Mutating a minibinder against a B12-binding domain-containing protein

The target is a B12-binding domain-containing protein, possibly just one domain of it.

Target sequence: MGKRFADSEYFIADLVYSSEILKVITDMVKPRLAKAAEVKSLGKVVMGTVAGDIHDIGKDIVVFMLDVNGFEVYDLGVDVPAQKFVDKIKESGAPIVGLSGFLTLAYDSMKQTVEAIKNAGLRDRVKIMIGGGQITEEIKKYTGADAYGKDAMVGVSLAKKWSGTG

Starting binder sequence: HLLSEEEKRAIREMLMRMAMKLMVIYSRRFHQIQRDGSLSEEEKRRRREEVNRAKRKLIRRYASLIRQL

The two are predicted to dock like this:
Amino acid sequence: MGKRFADSEYFIADLVYSSEILKVITDMVKPRLAKAAEVKSLGKVVMGTVAGDIHDIGKDIVVFMLDVNGFEVYDLGVDVPAQKFVDKIKESGAPIVGLSGFLTLAYDSMKQTVEAIKNAGLRDRVKIMIGGGQITEEIKKYTGADAYGKDAMVGVSLAKKWSGTG
Amino acid sequence: HLLSEEEKRAIREMLMRMAMKLMVIYSRRFHQIQRDGSLSEEEKRRRREEVNRAKRKLIRRYASLIRQL
Repeated sequence: MGKRFADSEYFIADLVYSSEILKVITDMVKPRLAKAAEVKSLGKVVMGTVAGDIHDIGKDIVVFMLDVNGFEVYDLGVDVPAQKFVDKIKESGAPIVGLSGFLTLAYDSMKQTVEAIKNAGLRDRVKIMIGGGQITEEIKKYTGADAYGKDAMVGVSLAKKWSGTG
Repeated sequence: HLLSEEEKRAIREMLMRMAMKLMVIYSRRFHQIQRDGSLSEEEKRRRREEVNRAKRKLIRRYASLIRQL
């Protein structure tokens, strides 16, 4: 009981401090920026950690770096069923999909997700990258993905390549 | 006066470090919920989703400011 209250208070305090610090920085920075440049979306990306896996840090870093680089990211979270990827691709029209997973069982979930996308008639409309754990070319082939990356910079580079921006 | 390119670079780097730190904080909370034996599986899922929503909202604000720099 007391530990749960203390942990909750620390979590809330960290959020308040981070939000307040960001507000202060924003207020200091905004008047000193040049005229607003038109913000160009580089494209849409659906991202998630596949079913059966709850590893979040690596996926979150990729999502953040994609967002910083101008992509519109639909982050589905972790332990994401294959159908949820299919539904979001249909809803958003995203041409890029990223699947994350660190557990060995996640590779089967990635394969199942790629197969669900194919069975929904969407496979030719999307490029699929996978990442996390010790992903290799053999695992990429097993899952049916188009590419794999070992870190967030590779993920951003793949997305840029597939969006036609380099 | 407008920010110099060096000032922009320094601010972007600071914001990136802050966002990375937040990702760790949210991840710790997420996994605390997962390990809490007093919560049902349904309550764990609900609380994890709340953490995820808060995380995405706050971290996107960091990314948005970085894009403007």

All structures and binding changes here are computed predictions, not lab measurements.

If the binder takes on p.His31Met, its engagement with the target will likely be preserved. His31, on the binder's first helix, rests against target Ile54, while methionine finds no steady partner. That contact seems dispensable, or is offset by a new salt bridge from binder Arg48 to target Asp79. The starting design stays the parent.

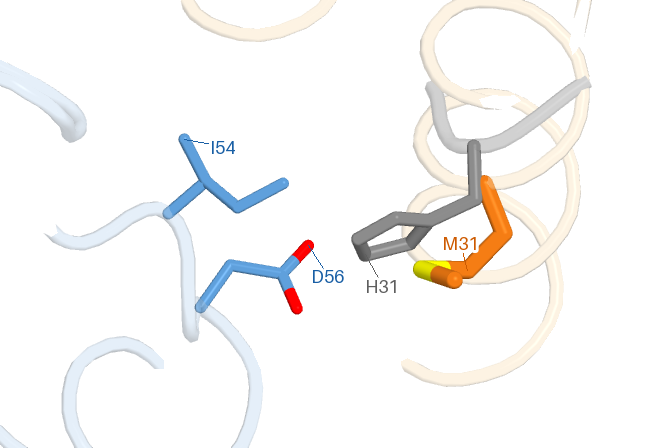
Binder p.His31Met near target Ile54 and Asp56, with the old side chain gray, the new one orange and target residues blue. Here and below, any dashes link polar atoms that lie close in one sampled model; the description keeps to bonds found in a majority of the models.

With p.Ile25Val/p.Asp36Met, predicted binding comes out about equal to the parent's. On the first helix, the shorter valine keeps target Asp14 but loses target Phe11. In the loop between the binder's helices, methionine gives up a salt bridge to target Arg4. Neither contact appears essential, and the mutations are not kept.

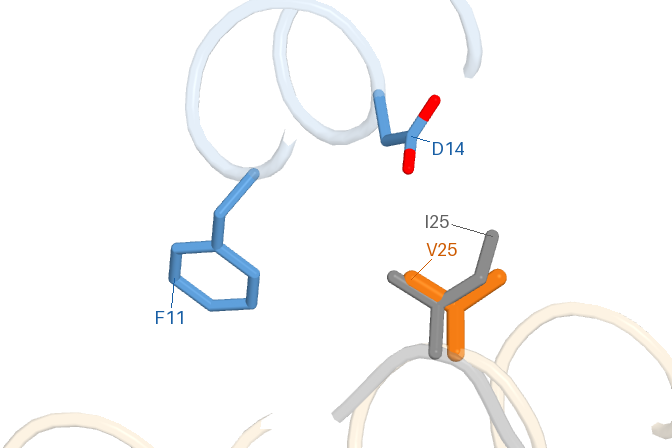
Binder p.Ile25Val beside target Phe11 and Asp14.

If p.Tyr26Phe/p.Arg60His is tested, it should come out ahead of the parent. Binder Phe26 meets target Phe11 and Leu15 as tyrosine did, and shedding the hydroxyl may suit that greasy patch. On the second helix, His60 hydrogen bonds to target Asp67, whereas arginine reached the backbone of target Val73. Either mutation could be responsible, and both go into the new parent.

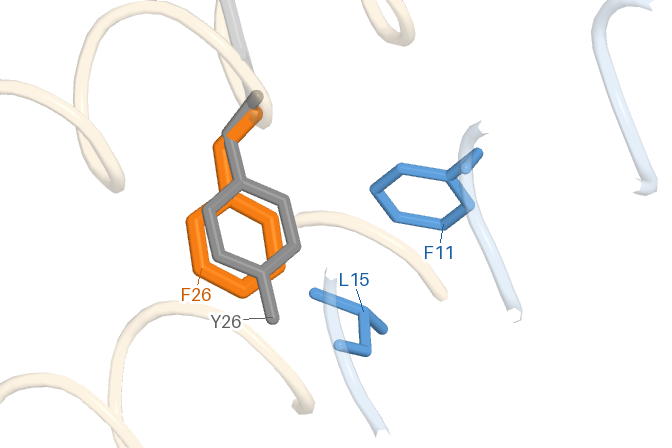
Binder p.Tyr26Phe beside target Phe11 and Leu15.

Adding p.Ile25Val/p.Asp36Leu will likely leave engagement unchanged. This time valine reaches both target Phe11 and Asp14, and leucine still leans on target Arg4 without pairing with its charge. The salt bridge again looks optional, and the parent stays.

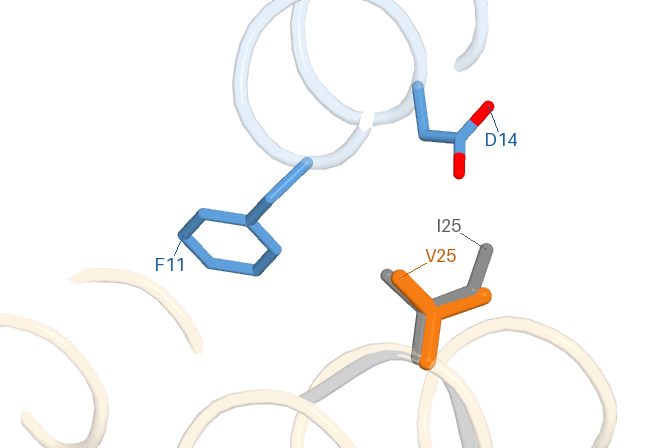
Binder p.Ile25Val with target Phe11 and Asp14.

With p.Phe30Gly, computed binding is about the same as the parent's. Removing this first-helix ring loses the contact with target Val78, and binder His31 leaves target Ile54. Glycine also tends to destabilize helices, so its tolerance suggests these loop contacts add little here. The parent keeps Phe30.

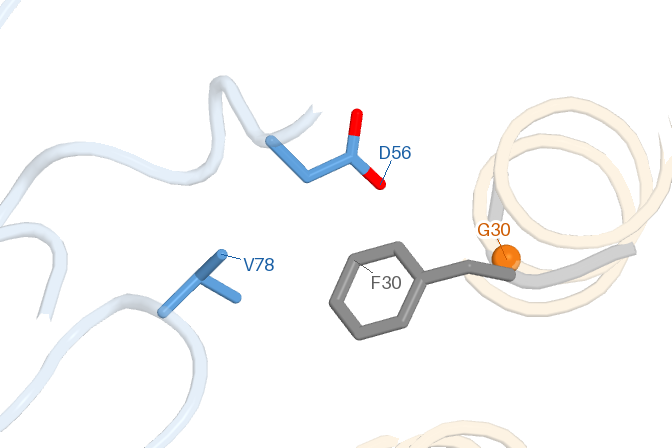
Binder p.Phe30Gly near target Asp56 and Val78.

The p.Glu7Tyr/p.Ile59Leu variant is expected to outperform the parent. Early in the first helix, Tyr7 loses glutamate's salt bridge to target Arg32 and gains no steady contact. On the second helix, Leu59 sits against target Phe64 as isoleucine did, and binder Tyr62 now reaches that ring too. Leucine's shape and greater helix preference may improve the fit, but neither mutation is tested alone. Both are carried forward.

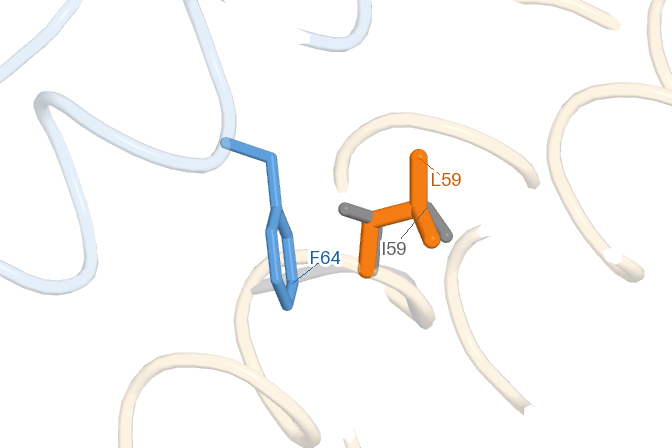
Binder p.Ile59Leu beside target Phe64.

If the binder takes on p.His60Arg/p.Ile66Leu, engagement will likely hold steady. Arginine loses histidine's hydrogen bond and only grazes target Asp67 and Val73. Further along the second helix, leucine covers target Phe64 and Val68 as isoleucine did. This hints that binder His60 is not crucial, although the two effects could cancel. The parent is unchanged.

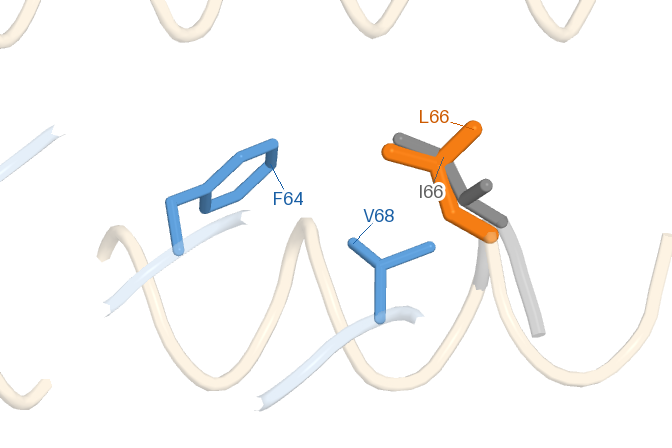
Binder p.Ile66Leu beside target Phe64 and Val68.

With p.Met23Trp, predicted binding comes out far weaker than the parent's. Met23, in the middle of the binder's first helix, fits against target Asp60, Ile61 and Phe64. Tryptophan keeps target Ile61 and adds contact with target Ile57, including a hydrogen bond to its backbone, but loses the other two. Binder Met16 also leaves target Phe64, and binder Ser27 loses its hydrogen bond to target Asp56. The rigid ring is probably too bulky for this spot, disturbing more than it adds. It is dropped.

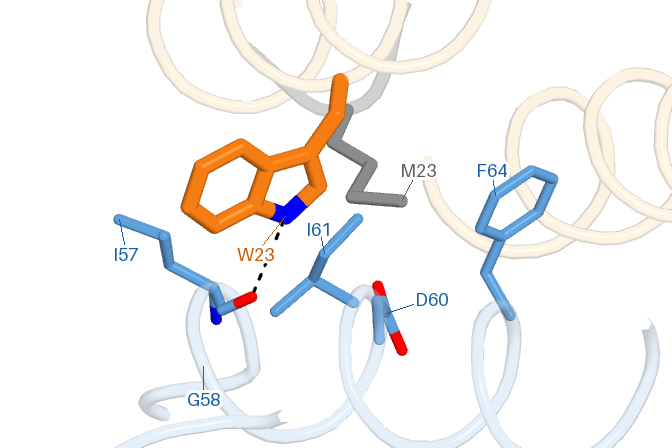
Binder p.Met23Trp among target Ile57, Gly58, Asp60, Ile61 and Phe64.

If p.Leu22Asp is tested, it should come out level with the parent. This first-helix leucine touches target Ser18, and aspartate hydrogen bonds to it instead, while binder Tyr62 loses its bond to that serine's backbone. Having a polar partner may be why the charge is tolerated. The parent keeps leucine.

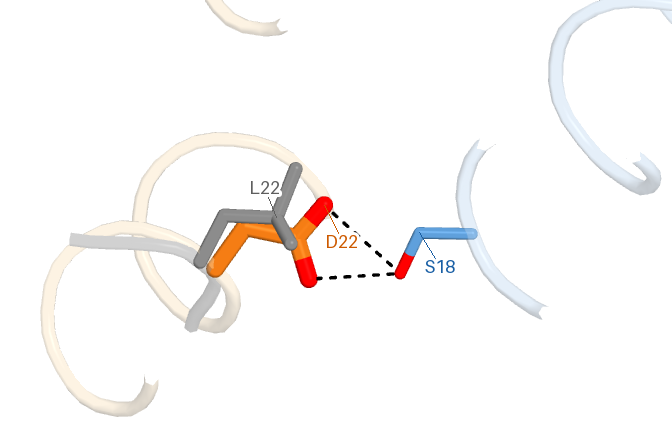
Binder p.Leu22Asp beside target Ser18.

Introducing p.Leu2Asp/p.Arg61Val will likely impair engagement. Leu2, in the binder's N-terminal loop, lies across target Arg32, Leu33 and Ala34. Aspartate holds none of them, and binder Leu3 loses its backbone hydrogen bond with target Arg32. On the second helix, valine keeps arginine's contact with target Leu22 but cannot replace its hydrogen bond to target Ser19. Either the loosened loop or that missing bond could explain the decline, and neither mutation is kept.

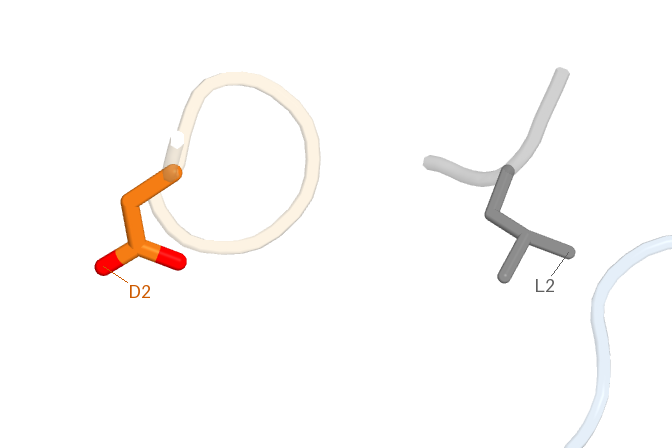
Binder p.Leu2Asp, with the old binder laid onto the new pose and no target residue close enough to draw.

With p.Met23Ile/p.Phe30Met, modelled binding roughly matches the parent's. Isoleucine keeps target Asp60 and Ile61 and trades target Phe64 for Ile57, while binder Met20 picks up that phenylalanine. Binder Met30 only brushes target Asp56 and Val78, where the ring had rested firmly on the valine. A tie could mean two neutral mutations or two opposing ones. The parent stays.

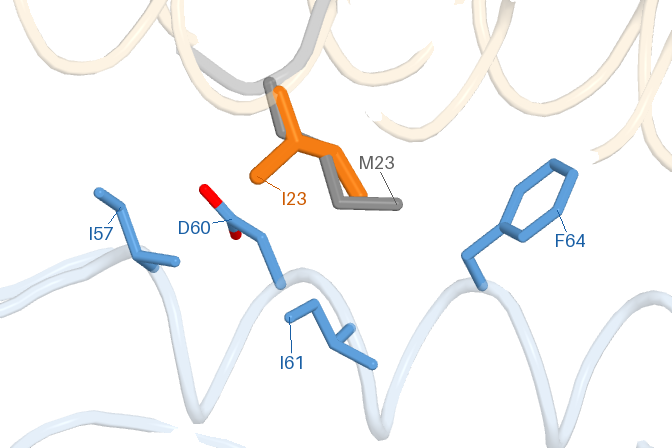
Binder p.Met23Ile among target Ile57, Asp60, Ile61 and Phe64.

Tested alone, p.Met23Ile should come out ahead of the parent. Isoleucine again contacts target Ile57, Asp60 and Ile61, and binder Met20 again reaches target Phe64. Hydrogen bonds also appear from binder His31 to the backbone of target Ile54 and from binder Ser38 to target Arg4. A compact, branched hydrophobe seems to fit this stretch of target helix better than methionine or tryptophan. By comparison, p.Phe30Met apparently masked the benefit, though the contacts don't explain why methionine would cost something when glycine earlier did not. This variant becomes the parent.

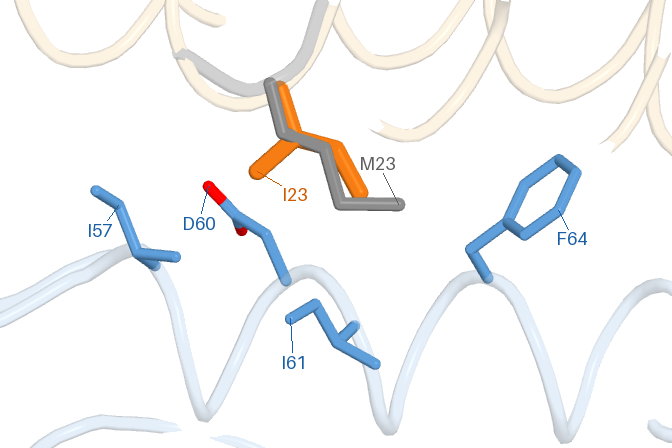
Binder p.Met23Ile with target Ile57, Asp60, Ile61 and Phe64.

If the binder takes on p.Leu3Glu/p.Ile23Lys, its engagement will likely be severely impaired. The binder can no longer be placed reliably, so there are no new contacts to interpret. In the parent, Leu3 lies against target Val29 and Arg32, and Ile23 meets two target isoleucines. Burying charge at these sites is plausibly costly, even with target Asp60 near the lysine, but the blame cannot be divided. Both mutations are dropped.

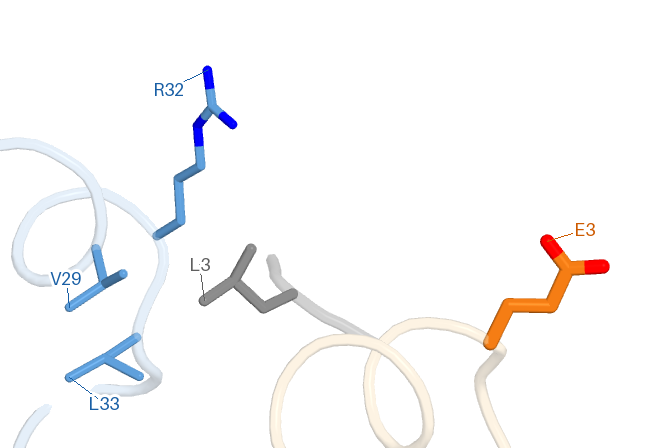
Binder p.Leu3Glu near target Val29, Arg32 and Leu33, with the variant laid onto the earlier design's pose.

With p.Ser27Ala/p.Arg61Lys, predicted binding is weaker than the parent's. On the first helix, alanine still touches target Ile57 but lacks the hydroxyl that bonded to target Asp56. Lysine keeps the positive charge and the contact with target Leu22, yet loses the hydrogen bond to target Ser19. Binder His31 also lets go of target Ile54 and Asp56. These polar links probably matter as a group, though their separate shares are unknown. The parent stays.

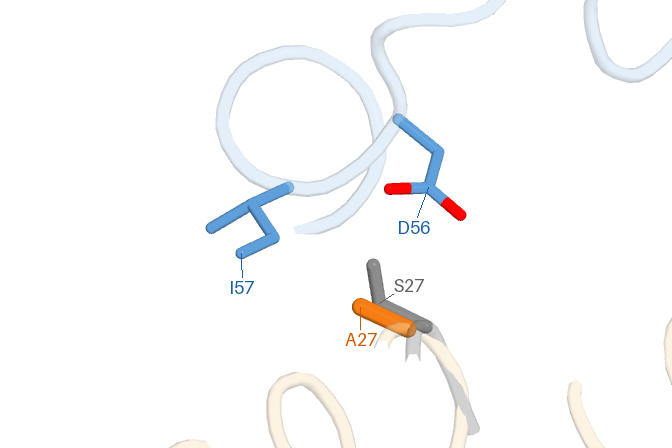
Binder p.Ser27Ala beside target Asp56 and Ile57.

The p.Leu3Phe/p.Arg56Val variant is expected to fall behind the parent. Phenylalanine still meets target Val29 and Arg32, but the backbone hydrogen bond to that arginine disappears, and binder Leu2 comes off target Arg32 and Leu33. On the second helix, valine gives up only a glancing contact with target Asp75. The larger ring may unseat the binder's N-terminal loop, though no variant isolates it. Neither mutation is kept.

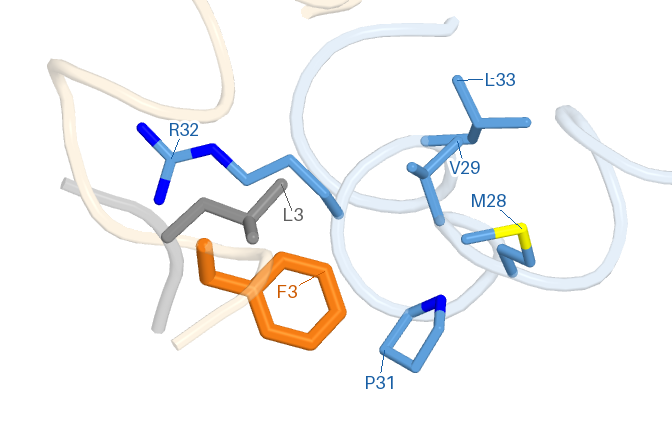
Binder p.Leu3Phe near target Met28, Val29, Pro31, Arg32 and Leu33.

Taking on p.Leu65Ala will likely preserve engagement. Near the end of the second helix, leucine covers target Leu22 and Thr26, which alanine hardly reaches. Binder Leu15 gains contact with target Leu22 and may compensate. The parent keeps Leu65.

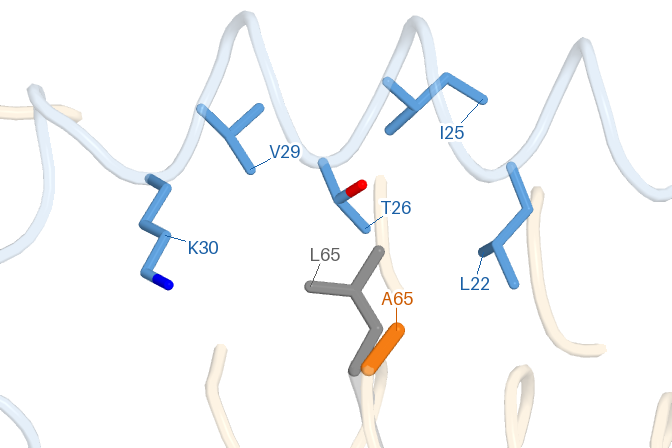
Binder p.Leu65Ala near target Leu22, Ile25, Thr26, Val29 and Lys30.

The best design overall carries p.Glu7Tyr/p.Met23Ile/p.Tyr26Phe/p.Ile59Leu/p.Arg60His and is predicted to bind far better than the start.

Final binder sequence: HLLSEEYKRAIREMLMRMAMKLIVIFSRRFHQIQRDGSLSEEEKRRRREEVNRAKRKLLHRYASLIRQL

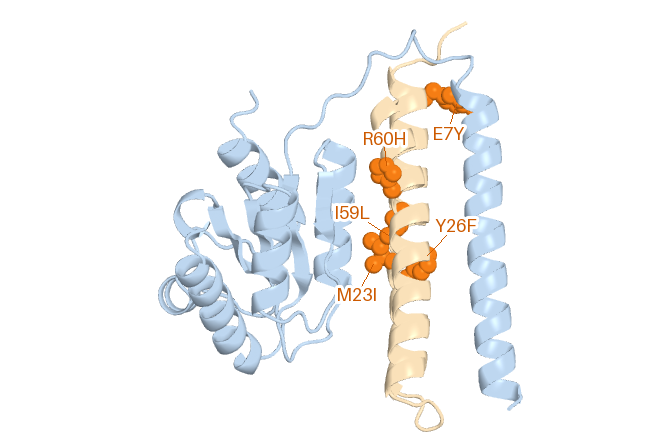
The whole final complex, with the target pale blue, the binder pale orange and side chains that differ from the start as orange spheres.

Against this target, the predictions favor well-fitted hydrophobic side chains along the helical surface formed by target Ile57, Ile61 and Phe64. The clearest evidence is at binder position 23, where isoleucine beats methionine and tryptophan does far worse. They also favor binder Leu59 against target Phe64 and binder Phe26 against target Phe11 and Leu15, with the caveat that these arrive together with binder Tyr7 and His60, respectively.

Around that core, the favored designs keep binder Leu2 and Leu3 on the target loop around Arg32, with the backbone hydrogen bond intact. They also keep hydrogen bonds from binder Ser27 to target Asp56 and from binder Arg61 to target Ser19. All of this rests on paired mutations. Binder positions 22, 25, 31, 36, 65 and 66 appear to tolerate the substitutions tried, while position 30 is safest left as phenylalanine. The predictions argue against great bulk at binder position 23 and, less certainly, against charge at positions 2, 3 or 23, an aromatic ring at position 3, and conservative-looking swaps that remove the hydrogen bonds at positions 27 and 61.